Biochemist: The starting design is a 71-residue minibinder against ABC-three component system middle component 7, from Eubacteriales.

Target, possibly one domain of the protein: MKIPSKVISYKESSFSKYSGMLQLLLQREYTPLSLYDELKEMFNGINDYLDALDGLYALRAIEFDEERGVLTYVKGNL

Starting binder: MSEKEEIEKRFLKSIAGYATLVKAFNLDIDEAIDRLVSIARAMGVVDDDEVSDEELREYIKELLEKYIAKQ

The predicted pose of the binder on its target:
Amino acid sequence: MKIPSKVISYKESSFSKYSGMLQLLLQREYTPLSLYDELKEMFNGINDYLDALDGLYALRAIEFDEERGVLTYVKGNL
Amino acid sequence: MSEKEEIEKRFLKSIAGYATLVKAFNLDIDEAIDRLVSIARAMGVVDDDEVSDEELREYIKELLEKYIAKQ
């Protein structure tokens, strides 16, 4: 059985999309919905976006702020 | 705060963020839970031999449903 659950698997599967998402998050904060709306032409639907979002969470590169309802970039983890 | 506790707090935030996505996109809750299990394992929230996948799924399900109900 192979399980591509390692950090390396996440990095290899969505790298170009990570760059686009992080470039926006470095400029300002977005809700999970508004980030998708801004980038939806990059993704082939919501599952493609979720795959990339999952990867950024797993890499500890982003964080959700519960009080403001937005995603933020976490410096120093990539 | 320990590194482990920090990672746990960050993971809890990702569950809260997923609740927003579940409601906005009407996502299948079981699929969302599976994604969060994968995230938790990758982040190192708990060791594989400390908590089974089924136990982790139940923990995540309880929190995810709680966050969804709050919105």

How does it sit?

Structural biologist: Every structure and binding outcome here is a prediction, with nothing measured. The binder mainly uses its first two helices. Its L21, F25 and L27 cover a hydrophobic patch that includes the target's P32, L33, I46 and L50. Its Y18 and R35 converge on the target's D54, while its E3, R10 and K13 reach the target's charged R60 and E63.

Biochemist: What does the first step, R35L in helix 2, do?

Structural biologist: It is predicted to be severely damaging. The arginine lies against the target's L50 and forms salt bridges with D51 and D54. With leucine, the binder cannot be placed reliably, so there are no new contacts to interpret. Leaving those acids without a positive partner is the likely cost. The starting design remains the running best.

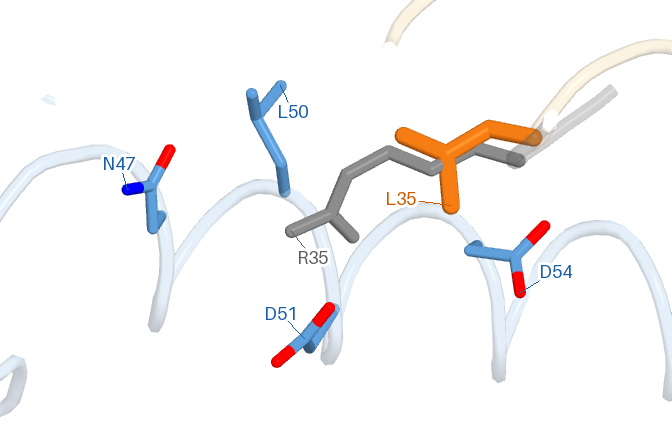
R35L beside target N47, L50, D51 and D54, with the old side chain gray, the new one orange and target residues blue. These views use one predicted model apiece and draw its polar contacts as dashes; the text follows the consensus of the predictions, so the two can differ.

Biochemist: And Y18N, in helix 1?

Structural biologist: That edit is predicted to be strongly deleterious. Asparagine still hydrogen-bonds to the target's D54 but lacks the ring that rests against it. The binder's R35 also loses its salt bridge to D51, and its Y67 the hydrogen bond to E66. Bonding to D54 alone seems insufficient, and Y18 stays.

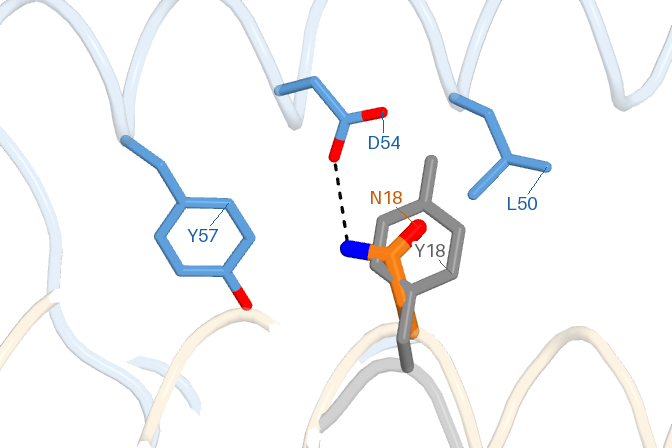
Y18N with target L50, D54 and Y57.

Biochemist: What about M43W, in helix 2?

Structural biologist: It is predicted to be damaging, so it is dropped. Tryptophan keeps methionine's contacts with the target's A58 and R60 and adds a hydrogen bond to the backbone of Y57. However, the binder's I7 loses R60, and its R10 comes close to that like charge. The bulky ring may disturb its neighbors.

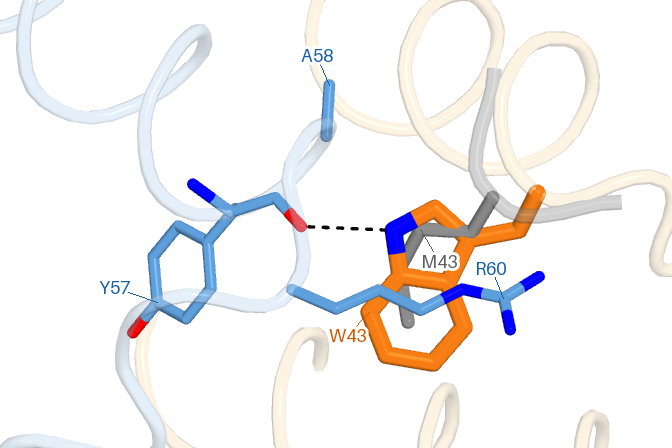
M43W with target Y57, A58 and R60.

Biochemist: Suppose S38Y and M43D go into that helix together?

Structural biologist: The pair is predicted to be neutral. Serine only grazes the target's Y10, whereas tyrosine lies against D54 and A58. Aspartate gives up methionine's A58 contact but forms a salt bridge with the target's R60. The binder's Y67 loses its bond to E66. Gains and losses may cancel, but the edits cannot be judged separately, and neither is kept.

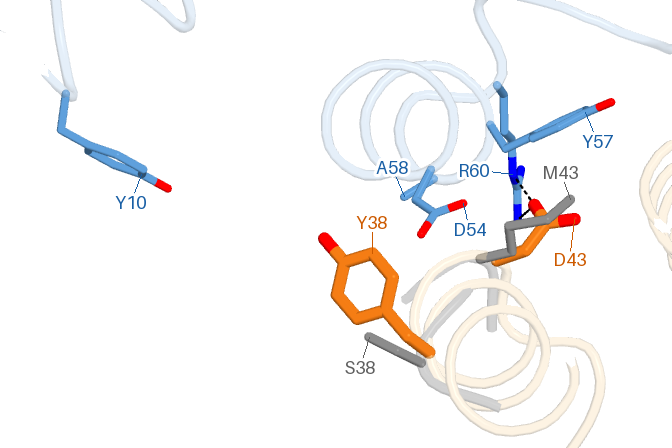
S38Y and M43D with target Y10, D54, Y57, A58 and R60.

Biochemist: How does K13G fare in helix 1?

Structural biologist: It is predicted to be advantageous and joins the running best. Lysine's salt bridge to the target's E63 disappears, and glycine just skims Y57, F64 and E66. Meanwhile, the binder's R10 settles against E63 and its L27 reaches I46. Glycine usually costs helix stability, but here the extra room may let the surfaces fit better.

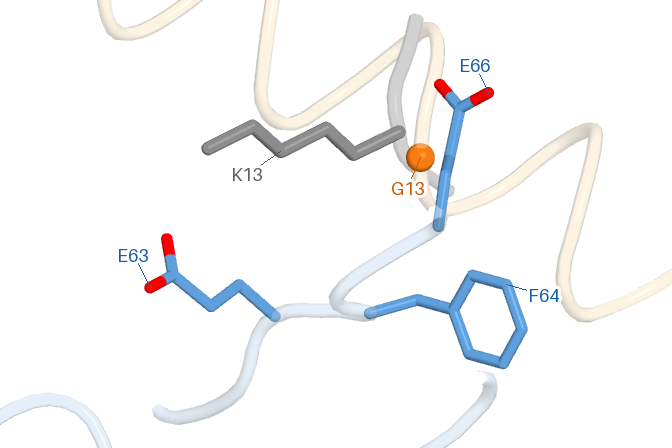
K13G with target E63, F64 and E66.

Biochemist: Then E8L with T20L, in the same helix?

Structural biologist: Together they are predicted to be beneficial, and both are carried forward. Position 8 has no lasting target contact before or after. Threonine 20 has none either, but leucine there meets the target's P32 and F64, nonpolar partners that suit it. The binder's L21 also gains L33. Wider hydrophobic coverage is a plausible explanation, though neither edit is tested alone.

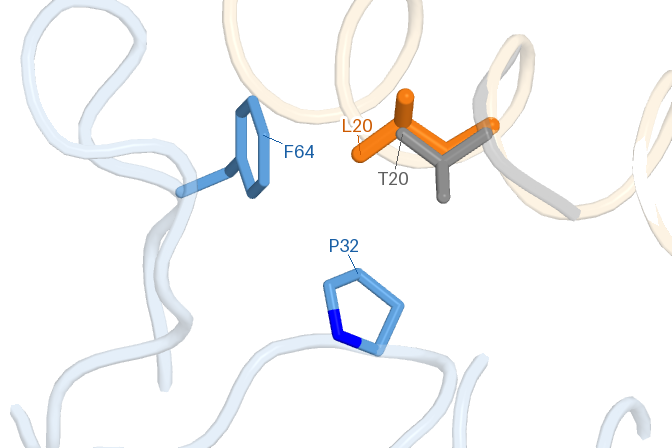
T20L with target P32 and F64.

Biochemist: What happens with I39Y, in helix 2?

Structural biologist: The edit is predicted to be highly deleterious. Isoleucine fits against the target's D54 and Y57, while tyrosine shifts to Y57 and A58. Elsewhere the binder's R10 loses V74, its L27 loses L50 and its A42 loses A58. Such scattered losses suggest the ring is too large to let the binder sit as before. I39 stays.

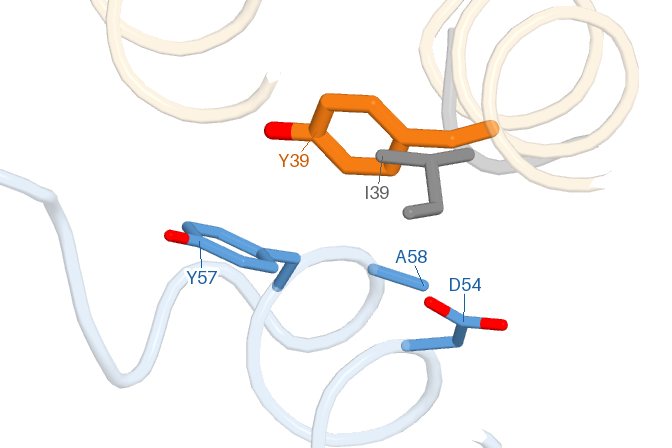
I39Y with target D54, Y57 and A58.

Biochemist: And L27M, in the loop?

Structural biologist: It is predicted to be tolerated, leaving the running best unchanged. Leucine touches the target's I46 and L50, and methionine only L50. The binder's F25 picks up Y49 and L50, while its L21 loses L33. The patch appears to accept either hydrophobic side chain by redistributing contacts.

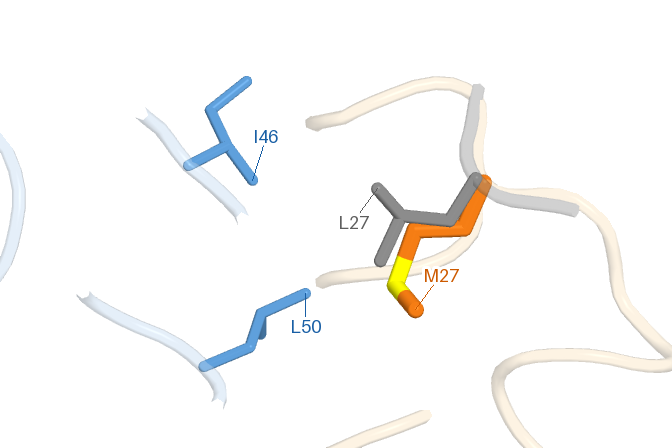
L27M with target I46 and L50.

Biochemist: Back in helix 1, what does R10S do?

Structural biologist: It is predicted to be advantageous, so the running best now includes it. Arginine forms a salt bridge with the target's E63 and touches V74. Serine gives up both but stays against E63 through a hydrogen bond. A short polar group may serve that acid well enough while removing a positive charge near the target's R60.

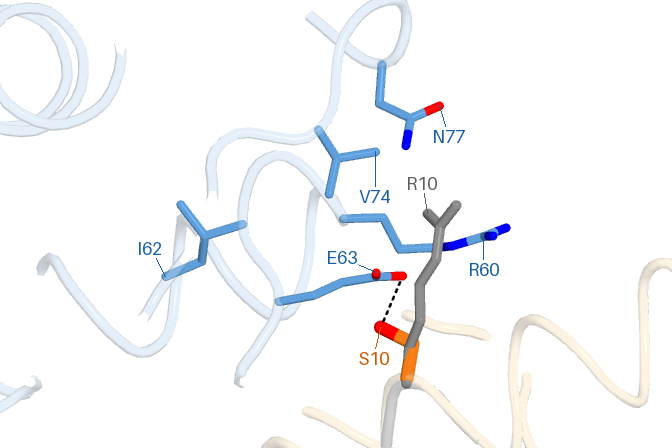
R10S with target R60, I62, E63, V74 and N77.

Biochemist: What about Y18L?

Structural biologist: That is predicted to be very damaging and is discarded. In the running best, tyrosine touches the target's L50 and D54 and hydrogen-bonds to the latter. Leucine retains only L50, and the binder's S10 loses its bond to E63. Taken with Y18N, this suggests the position needs both ring and hydroxyl.

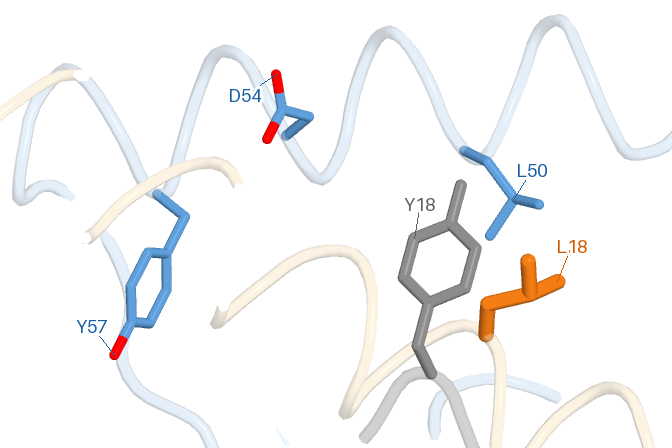
Y18L with target L50, D54 and Y57.

Biochemist: Does reversing a charge with E6R matter?

Structural biologist: The reversal is predicted to be neutral and is not adopted. Both glutamate and arginine at this helix 1 position merely brush the target's R60, probably too loosely for charge to count.

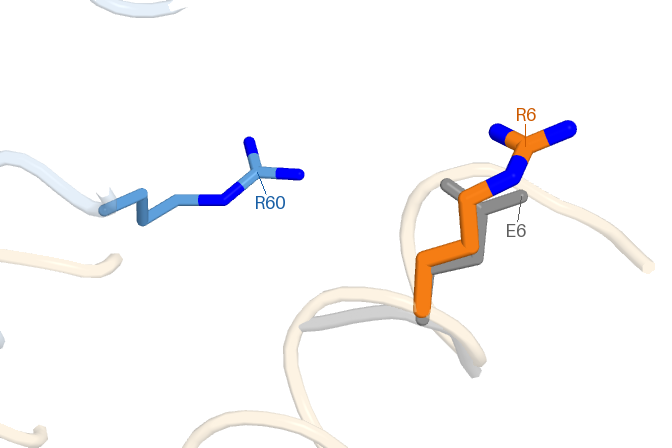
E6R with target R60.

Biochemist: And G13P?

Structural biologist: Proline is predicted to be deleterious, so glycine stays. Glycine skims the target's F64 and E66, and proline only E66. The binder's M43 gains contacts, but its I7 loses R60 and its S10 loses E63 altogether. Proline lacks the backbone hydrogen that a helix uses, so it may distort this stretch of helix 1.

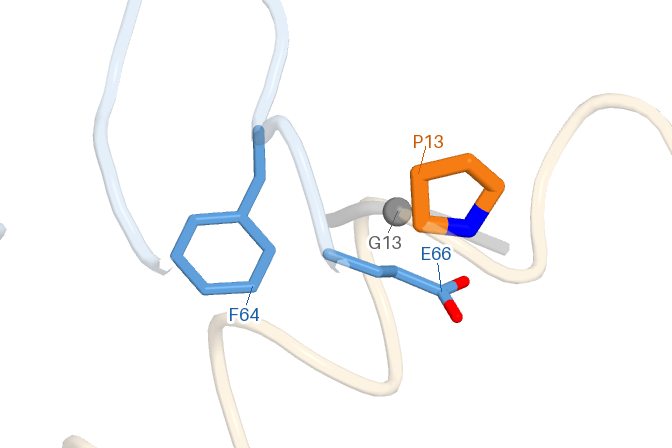
G13P with target F64 and E66.

Biochemist: How about A42R, in helix 2?

Structural biologist: It is predicted to be tolerated, without displacing the running best. Alanine touches the target's K6 and Y10, whereas arginine lies against A58. It forms no salt bridge, and apparently just trades one contact site for another.

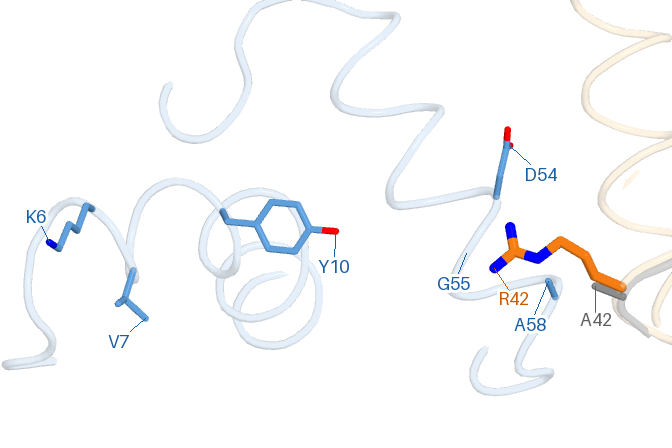
A42R with target K6, V7, Y10, D54, G55 and A58.

Biochemist: And E58A, in the binder's third helix?

Structural biologist: This step is predicted to be neutral. Neither side chain has a lasting contact with the target, which fits the lack of change. The glutamate stays.

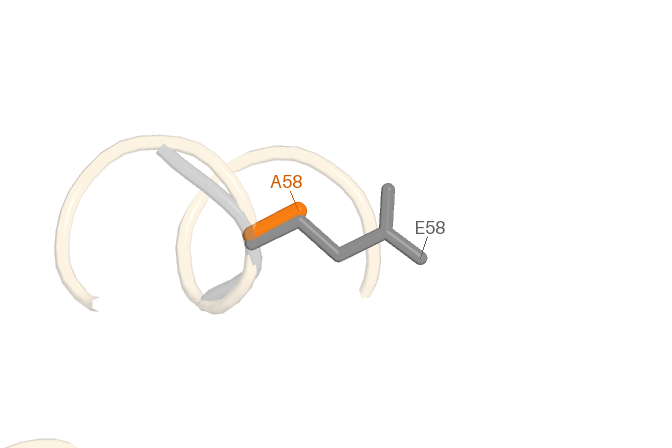
E58A, with no target residue near enough to be drawn.

Biochemist: What does a hydrophobic residue do at position 6, with E6L?

Structural biologist: Leucine is predicted to be tolerated, and is not kept. Like glutamate, it hardly reaches the target's R60. The binder's Y18 rests less closely on D54, at no evident cost. Acidic, basic and nonpolar residues all fare alike at position 6.

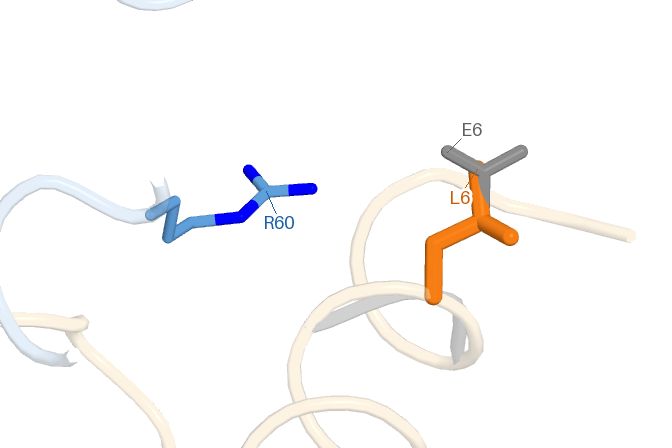
E6L with target R60.

Biochemist: What if G13H and L20F are combined?

Structural biologist: The combination is predicted to be damaging, and both are dropped. Unlike glycine, histidine presses against the target's E63 and hydrogen-bonds to the backbone of F64. Phenylalanine keeps leucine's P32 and F64 contacts and adds T31. The binder's L21 gains contacts too, but its Y18 loses L50 and its A24 loses L33. The added bulk may shift helix 1, though neither edit can be singled out.

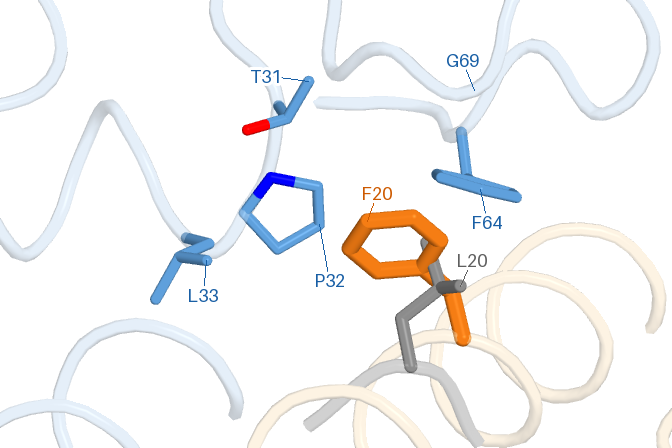
L20F with target T31, P32, L33, F64 and G69.

Biochemist: And I7L, in helix 1?

Structural biologist: The swap is predicted to be neutral, and I7 stays. Both side chains rest against the target's R60, whose long stem offers nonpolar surface, so branching seems to matter little here.

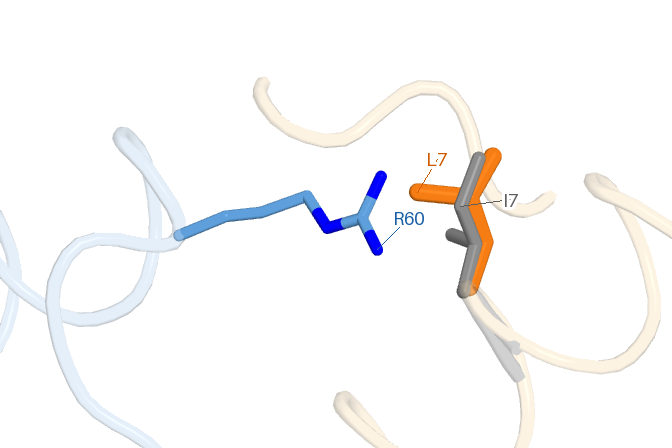
I7L with target R60.

Biochemist: Which design comes out best overall?

Structural biologist: The one carrying E8L, R10S, K13G and T20L. It is predicted to be far better than the start, with a confidently modelled interface.

Final binder: MSEKEEILKSFLGSIAGYALLVKAFNLDIDEAIDRLVSIARAMGVVDDDEVSDEELREYIKELLEKYIAKQ

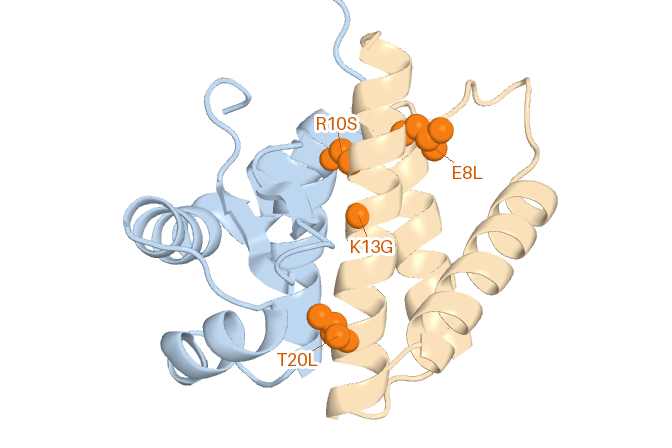
The final complex, with the target pale blue, the binder pale orange and side chains that differ from the start as orange spheres.

Biochemist: So what does this target want from a binder?

Structural biologist: The predictions favor the binder's R35, Y18 and I39 around the target's D54: a positive charge that also reaches D51, a ring with a hydrogen-bonding tip, and a compact hydrophobic side chain against Y57. They favor nonpolar binder residues at 20, 21, 24, 25 and 27, covering the target's P32, L33, Y36, I46, L50 and F64. Near the target's E63, small residues do best, with serine at binder position 10 and glycine at 13. The binder's I7 and M43 lie against the target's R60, and its E3 supplies the opposite charge.

The predictions argue against losing the charge at 35, replacing tyrosine 18 with asparagine or leucine, and putting proline at 13. They also disfavor large rings at 39 or 43, or at 13 and 20 together. On this surface, an added contact appears to help only if the rest of the binder still fits.